# Mutating an antibody Fv against a DUF3846 domain-containing protein

The starting design was an antibody Fv set against a DUF3846 domain-containing protein from Bacteroidales. All structures and binding outcomes described here were computed, not measured. Numbering is sequential along each chain.

Target: MYERLLAERKYYVELCTTHKPEGMAEIIKTDGTRQPVQPVNGSNFTLEEIQTIVGGYIELVELDGNTTMVVNEEGKLEDLPLNLEATGVFRSHYPDSDDFIVGDVLVCNNNQIR

Starting design: VH: QVQLQESGPGLVKPSETLSLTCTVSGFPELSRTVHWVRQAPGKGLEWLGVIRNKNKARYNTPFTSRLTISVDTSKNQFSLKLSSVTAADTAVYYCARLTHYLRDHWGQGTLVTVSS VL: EIVLTQSPDFQSVTPKEKVTITCRASQSVGLNLHWYQQKPDQSPKLLIKHLNLFSSGIPSRFSGSGSGTDFTLTINSLEAEDAATYYCQQMRSYARTFGQGTKLEIK

Co-folded model of the target and the binder:
């Protein structure tokens, strides 16, 4: 899986559509679907909520000064599936990176995680 | 921005417990993962273990009986304790934030000598 | 347990030469291999992750290649500042293991 992605870095970038997270938090699933989501308490996601979404331990990937992508910290070690939509979002903020995102992720405003 | 600083005694007697602290800043509260790595003089890097959210620690196999890694979240401090030390435990000890998607951050390292 | 074996252990090199360092894993790590540079009295510095994903600020003369069990770090046109010890590191398992290191010195 990852070897194909590294060999096809140019192809991968061109397949990903531009992504503009506008205000609402969302789960981006590996099948390409985006699911709007709100924290249960109405203000911020708990660690348990986020761990359920990503399926394990978390790593925070700052996208910009307002937005963070939360990913499974061990996703590449667990061989989780490629997430093309999330990779597109990531690379729109890190255009010089050939890196890629795996597993389901949460994209939210920084004030919704602490 | 992210900073790590190791501290502790530079000399430990054989058979005693080596105890180190890593003070951190600039870490997101929900993602406080810290690794420990050591390097004996003139030798290579040896991974000791990691601690993640909710004090979940994992250790390199040779150290499972002697090593404890912990965190005091109220003080932004991570601790390493290695029991029953010998001269083979003489090394520079590093704490580090090793991530999968962004850059690494390493402390300066602190030399611990095990000697009578 | 995954063991990484580097070759050579030590190499005396001339500036401008091409240098190749190899890392062999005892079992497949896929693309989960990093390269670190460490200069005397300094902390290790990440050079390359996941085969050939460069860390910020790394000169283009460094490149990585390989997959599975056999990996190579190449320095095209060595510079004096490249004198250091180089480590491969795997992260296919939760335990991160390092190779024994390759020390480069300038002739």
């Amino acid at each position: 899986m990852y070897e194909r992605l590294l060999a096809e870095r140019k192809y991968y970038v061109e397949l990903c559509t531009t992504h503009k997270p506008e205000g609402m938090a969302e789960i981006i699933k590996t099948d390409g679907t985006r699911q709007p989501v709100q924290p249960v308490n109405g203000s911020n996601f708990t660690l348990e909520e986020i761990q359920t979404i990503v399926g394990g331990y978390i790593e925070l990937v700052e996208l910009d000064g307002n937005t963070t992508m939360v990913v499974n910290e061990e996703g590449k070690l667990e061989d989780l599936p490629l997430n093309l939509e999330a990779t597109g979002v990531f690379r729109s903020h890190y255009p010089d990176s050939d890196d890629f995102i795996v597993g389901d992720v949460l994209v939210c405003n920084n004030n919704q995680i602490r | 921005q992210v900073q790590l600083q190791e501290s502790g005694p530079g000399l430990v007697k054989p058979s005693e417990t080596l105890s180190l602290t890593c003070t951190v800043s600039g870490f997101p509260e929900l993602s406080r993962t810290v690794h420990w790595v050591r390097q004996a003089p003139g030798k290579g890097l040896e991974w000791l273990g990691v601690i993640r959210n909710k004090n979940k620690a994992r250790y390199n196999t040779p150290f499972t009986s002697r090593l404890t890694i912990s965190v005091d979240t109220s003080k932004n401090q991570f601790s390493l304790k290695l029991s029953s030390v010998t001269a083979a435990d003489t090394a520079v000890y590093y704490c580090a934030r090793l991530t999968h998607y962004l850059r690494d951050h390493w402390g300066q390292g602190t030399l611990v000598t095990v000697s009578s | 347990e995954i063991v990484l074996t580097q070759s050579p252990d030590f190499q005396s090199v001339t500036p401008k030469e091409k240098v190749t360092i190899t890392c062999r894993a005892s079992q497949s790590v896929g693309l989960n291999l990093h390269w670190y540079q460490q200069k005397p009295d300094q902390s290790p510095k990440l050079l390359i992750k996941h085969l050939n994903l460069f860390s910020s600020g790394i000169p283009s003369r460094f490149s990585g290649s390989g997959s599975g069990t056999d990996f190579t770090l190449t320095i095209n046109s060595l510079e004096a500042e490249d004198a250091a010890t180089y480590y491969c590191q795997q992260m296919r398992s939760y335990a991160r293991t390092f190779g024994q290191g390759t020390k480069l010195e300038i002739k």

CDR-H3 lay along a target strand. VH H100 and Y101 made backbone hydrogen bonds to target E59, with the tyrosine resting among V61, V71, K76, D99 and I101, while VH L102 touched target V61 and Y94. In CDR-H1, VH L30 met target L47, I113 and R114. Salt bridges joined VH R52 to target E73 and E74, VH K54 to E48, and VL R92 to D79.

Each candidate was compared with the reference, the best design up to that point.

## VH L to Y at position 102

In the variant with L to Y at VH position 102, the predicted interaction was greatly weakened. Leucine had rested against target V61 and Y94, whereas the tyrosine variant could not be placed reliably. The larger ring may have crowded the site. The starting design remained the reference.

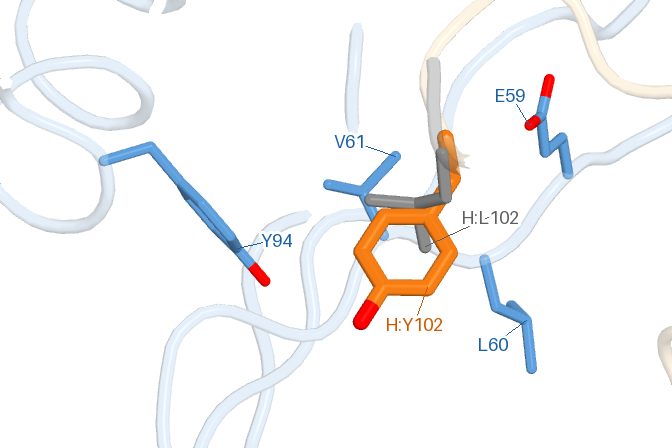
VH L to Y at position 102 is shown near target V61 and Y94, with the old side chain gray, the new one orange and target residues blue. Dashes in these pictures mark polar contacts in a single prediction; a bond that most other predictions lack is treated as absent in the text.

## VH K to R at position 54 and L to H at position 102

With K to R at VH position 54 and L to H at VH position 102, the predicted interface was worse than that of the reference. The lysine had touched target L47 and paired with E48, and the leucine had supplied nonpolar contact. No dependable pose emerged to show which change mattered, and neither was kept.

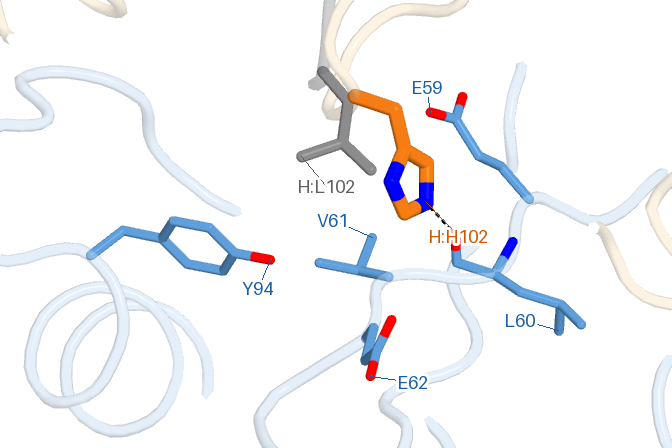
VH L to H at position 102 is shown with target V61, E62 and Y94.

## VH Y to R at position 101 and VL L to F at position 31

With Y to R at VH position 101 and L to F at VL position 31, the modelled hold on the target loosened sharply. The tyrosine had fitted among several target side chains, and the leucine had touched target Y2 and L6. Arginine may have been a poor substitute for the ring, but the pose was uncertain and the two effects inseparable. Both were dropped.

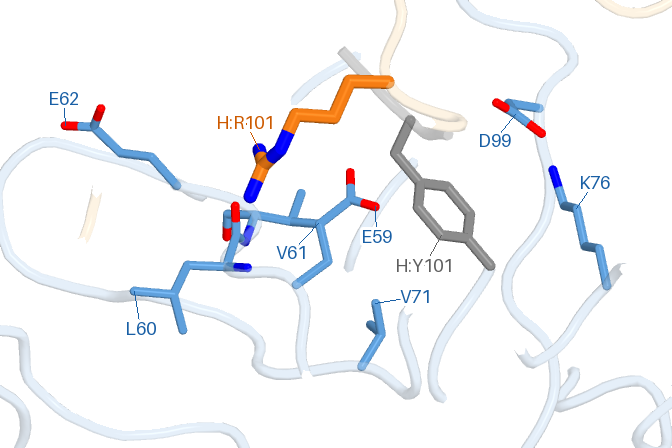
VH Y to R at position 101 is laid onto the earlier design's pose, near target V61, V71, K76 and D99.

## VL L to K at position 53 and R to K at position 92

For L to K at VL position 53 with R to K at VL position 92, the prediction was little difference. Position 53 gave up contact with target D98 and D99 and only grazed D96. VL K92 retained the salt bridge to target D79, suggesting that either positive side chain could serve there. The reference stood.

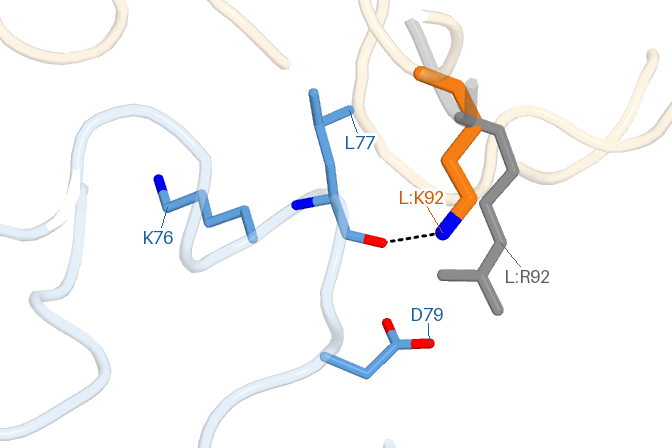
VL R to K at position 92 is shown with target K76, L77 and D79.

## VL K to R at position 49

For predicted binding, K to R at VL position 49 was neutral. Both side chains only brushed target D99 from this framework site, so the exchange probably had little to act on. Elsewhere, VH E29 traded packing against target R114 for a backbone hydrogen bond. The mutation was not retained.

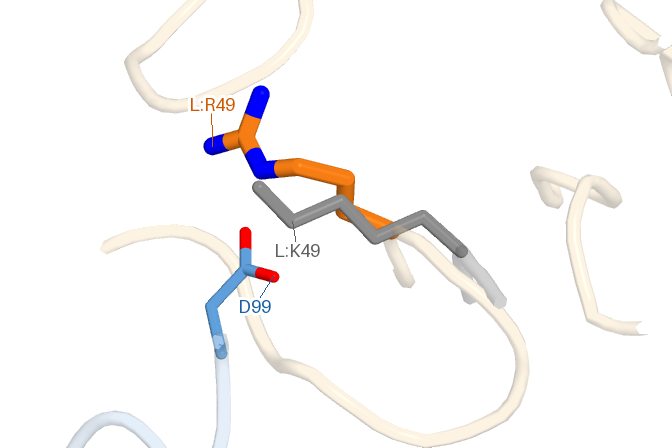
VL K to R at position 49 is shown beside target D99.

## VL G to K at position 30

In the variant with G to K at VL position 30, the predicted interaction was strengthened. Glycine had made no lasting contact, but lysine reached target D79 and formed a salt bridge. A second positive partner for this carboxylate plausibly explained the gain. VH H100 also picked up target L77, although VH K54 lost its bridge to E48 and VH E29 its packing against R114. This candidate became the reference.

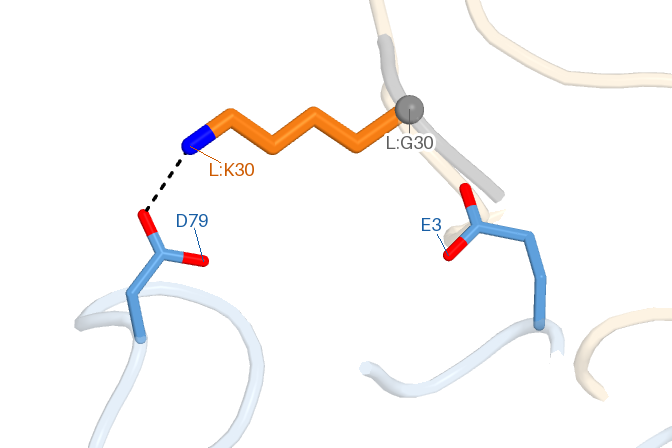
VL G to K at position 30 is shown with target E3 and D79.

## VH Y to G at position 101 and VL L to Y at position 31

With Y to G at VH position 101 and L to Y at VL position 31, the computed interface was far worse than that of the reference. Glycine removed the ring that had lain against target V61, V71 and I101, a likely cost. However, VL L31 had touched target Y2, E3 and L6, and its replacement could also have contributed. The candidate had no reliable pose and was set aside.

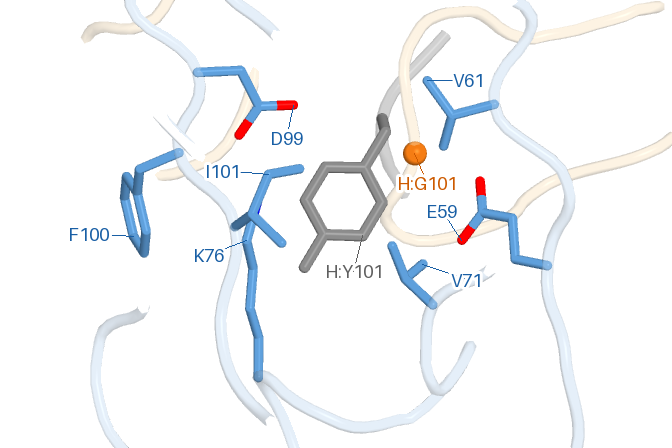
VH Y to G at position 101 is shown with target V61, V71 and I101.

## VH L to Y at position 102, with VL K30 present

When L to Y at VH position 102 was made in the new reference, the predicted hold loosened greatly. Tyrosine lost leucine's contacts with target V61 and Y94 and merely skimmed E59, L60 and E62. Neighbouring VH H100 lost hydrogen bonds to target E59 and the E73 backbone, and VL L31 left target Y2. The extra bulk apparently disturbed the seating of the loop, and leucine stayed.

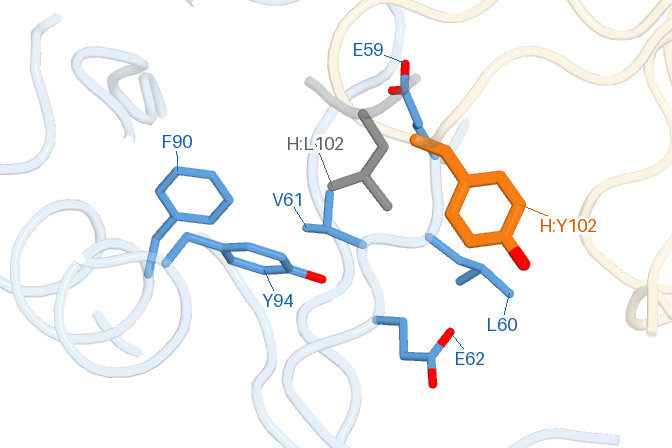
VH L to Y at position 102 is shown with target V61, E62, F90 and Y94.

## VH Y to Q at position 101 and VL F to D at position 54

For Y to Q at VH position 101 with F to D at VL position 54, the prediction was much weaker binding. The new contacts could not be established. Since the phenylalanine had scarcely reached target S97, losing the well-packed tyrosine seemed the likelier cause, though an added negative charge near an acidic loop may also have hurt. Neither mutation was kept.

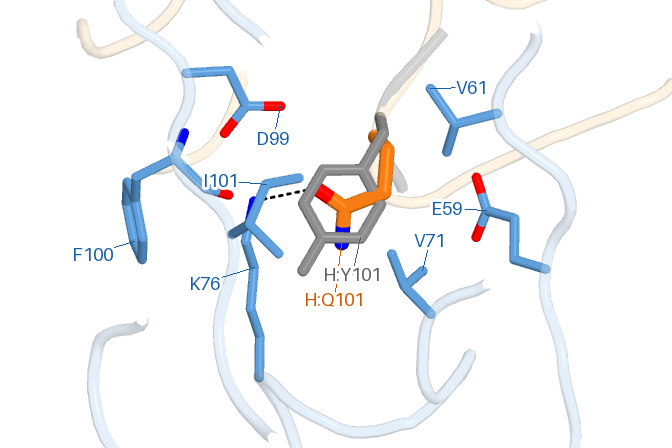
VH Y to Q at position 101 is shown with target V61, V71, K76 and I101.

## VH L to E at position 102

For predicted binding, L to E at VH position 102 was detrimental. Packing against target V61 and Y94 gave way to glancing contacts along E59 to E62, and VL L31 lost target Y2. A carboxylate probably suited neither the nonpolar patch nor the glutamates beside it. The reference was unchanged.

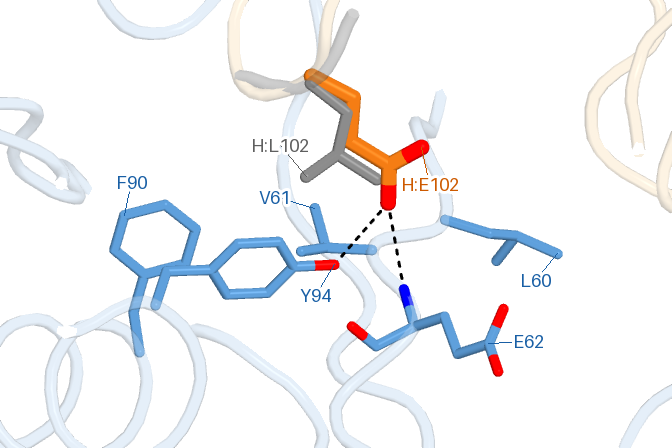
VH L to E at position 102 is shown with target V61, E62 and Y94.

## VH N to Q at position 53

In the variant with N to Q at VH position 53, the modelled interaction was strengthened. Asparagine had touched only target L47. Glutamine kept that contact, added Y57 and I58, and hydrogen-bonded to Q51 and the I58 backbone. One extra methylene apparently brought the amide within reach of these partners, outweighing the loss of contact between VH H100 and target L77. The mutation joined VL K30 in the reference.

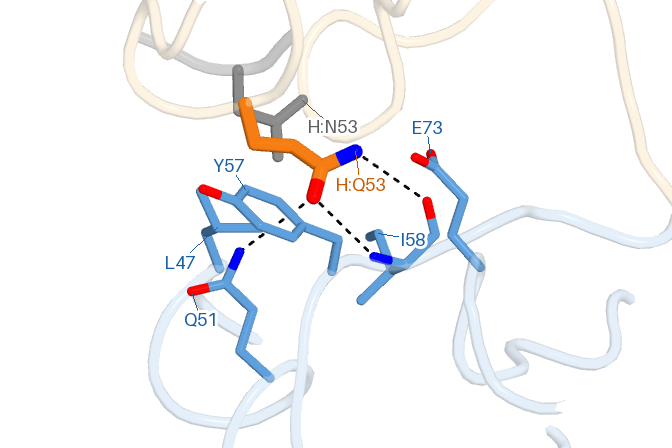
VH N to Q at position 53 is shown with target L47, Q51, Y57 and I58.

## VH K to R at position 54

With K to R at VH position 54 alone, the predicted interface was about equal to that of the reference. Contact with target L47 was exchanged for a hydrogen bond to Q51, while VH H100 regained target L77 and VH Y101 lost D99. Lysine stayed. This tolerance pointed to VH H102 as the cause of the earlier double mutant's decline, although the background had since changed.

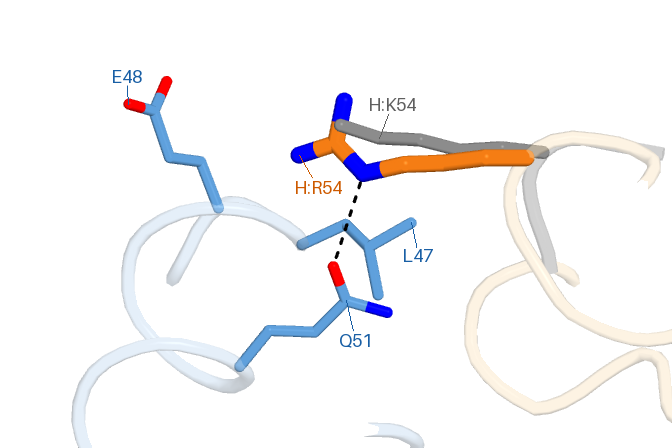
VH K to R at position 54 is shown with target L47, E48 and Q51.

## VH L to T at position 102

With L to T at VH position 102, the computed hold was essentially unchanged. Threonine kept target V61 but lost Y94, while VH P28 gained target I113 and VL R92 engaged L77. Set beside tyrosine, histidine and glutamate, this suggested that the site accepted uncharged, nonaromatic side chains of modest size. The reference kept leucine.

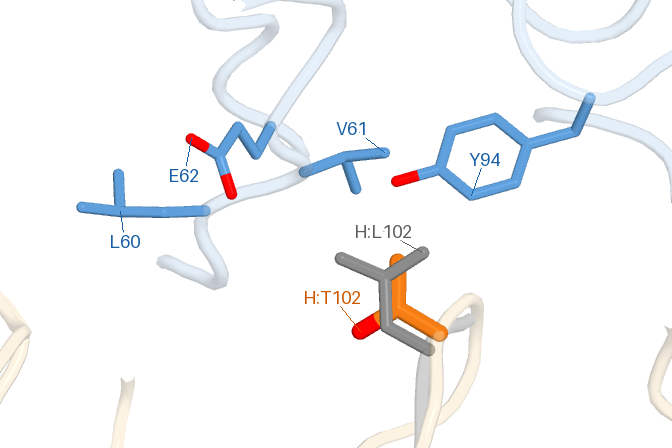
VH L to T at position 102 is shown with target V61 and Y94.

## VH L to Q at position 30 and K to N at position 56

For L to Q at VH position 30 with K to N at VH position 56, the prediction was stronger binding. Glutamine still lay against target L47 and R114 and added hydrogen bonds to the backbones of F45 and R114. It released target I113, which VH P28 took up. Asparagine preserved lysine's contact with target Y57 and added a hydrogen bond to it. Either amide, or both, could have produced the gain, and the pair entered the reference.

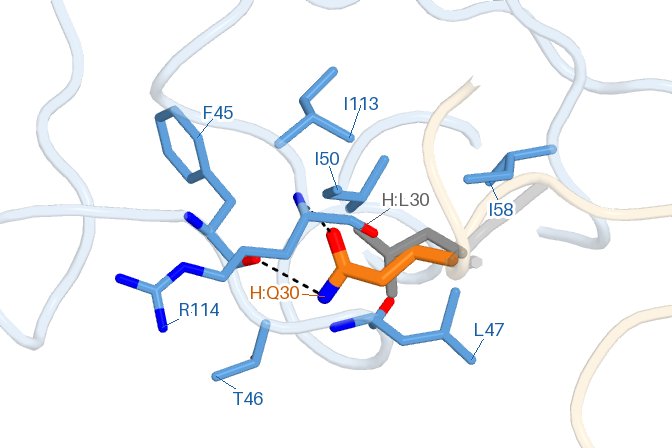
VH L to Q at position 30 is shown with target F45, L47, I113 and R114.

## VH K to R at position 54, with VH Q30 and N56 present

For predicted binding, K to R at VH position 54 was again neutral. Lysine by now hydrogen-bonded to target Q51, and arginine simply did the same, so it was not adopted.

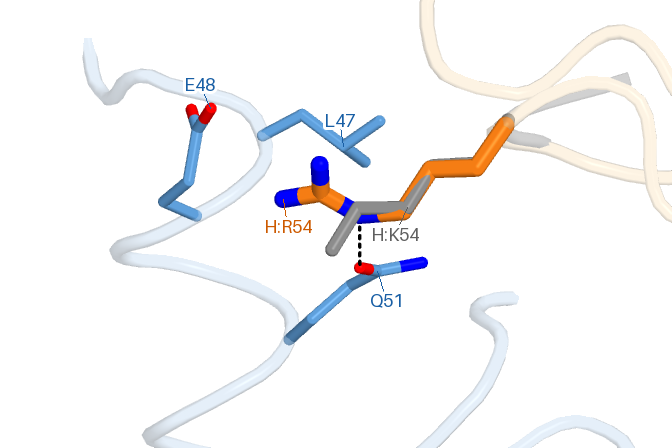
VH K to R at position 54 is shown beside target L47, E48 and Q51.

## VH Q to K at position 30 and T to S at position 33

In the variant with Q to K at VH position 30 and T to S at VH position 33, the predicted interaction was weakened. Lysine touched target T46 and L47 and still bonded to the R114 backbone, but the bond to F45 disappeared, as did the main-chain bonds from VH positions 29 and 30 to R114. Serine lost threonine's hydrogen bond to target E73, perhaps because the missing methyl had helped orient the hydroxyl. Either mutation could have been responsible, and neither was kept.

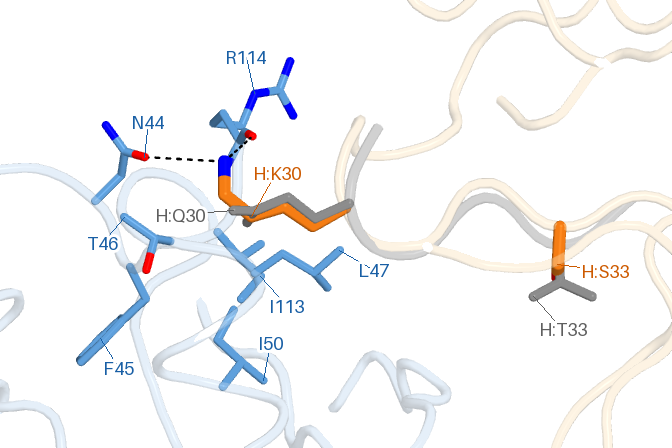
VH Q to K at position 30 and T to S at position 33 are shown with target F45, T46, L47 and R114.

## The final design and the target's preferences

The best design combined G to K at VL position 30 with three VH mutations: L to Q at position 30, N to Q at position 53 and K to N at position 56. It was predicted to bind far better than the start, with a confidently modelled interface.

Final design: VH: QVQLQESGPGLVKPSETLSLTCTVSGFPEQSRTVHWVRQAPGKGLEWLGVIRQKNNARYNTPFTSRLTISVDTSKNQFSLKLSSVTAADTAVYYCARLTHYLRDHWGQGTLVTVSS VL: EIVLTQSPDFQSVTPKEKVTITCRASQSVKLNLHWYQQKPDQSPKLLIKHLNLFSSGIPSRFSGSGSGTDFTLTINSLEAEDAATYYCQQMRSYARTFGQGTKLEIK

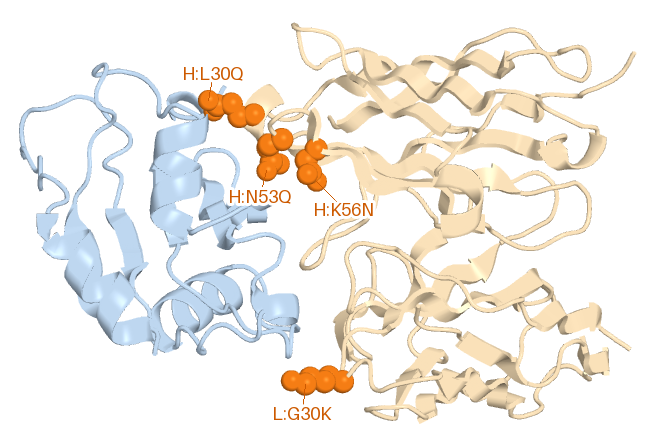
The whole final complex is shown with the target pale blue, the binder pale orange and side chains that differ from the start as orange spheres.

The predictions favored an intact CDR-H3 core, with VH H100 bonded to target E59 and E73, tyrosine at VH 101, and leucine or threonine at VH 102 against target V61. They disfavored tyrosine, glutamate and probably histidine at VH 102. Every candidate lacking VH Y101 fared far worse, although each carried a second mutation.

Around that core, the predictions favored positive side chains at VL 30 and 92 facing target D79, and amides able both to pack and to hydrogen-bond: glutamine at VH 53 and, as a pair, VH Q30 and N56. VH R52 and T33 engaged target E73 in both the starting and final designs, and replacing VH Q30 and T33 together with lysine and serine was unfavorable. Lysine and arginine served about equally at VH 54 and VL 49.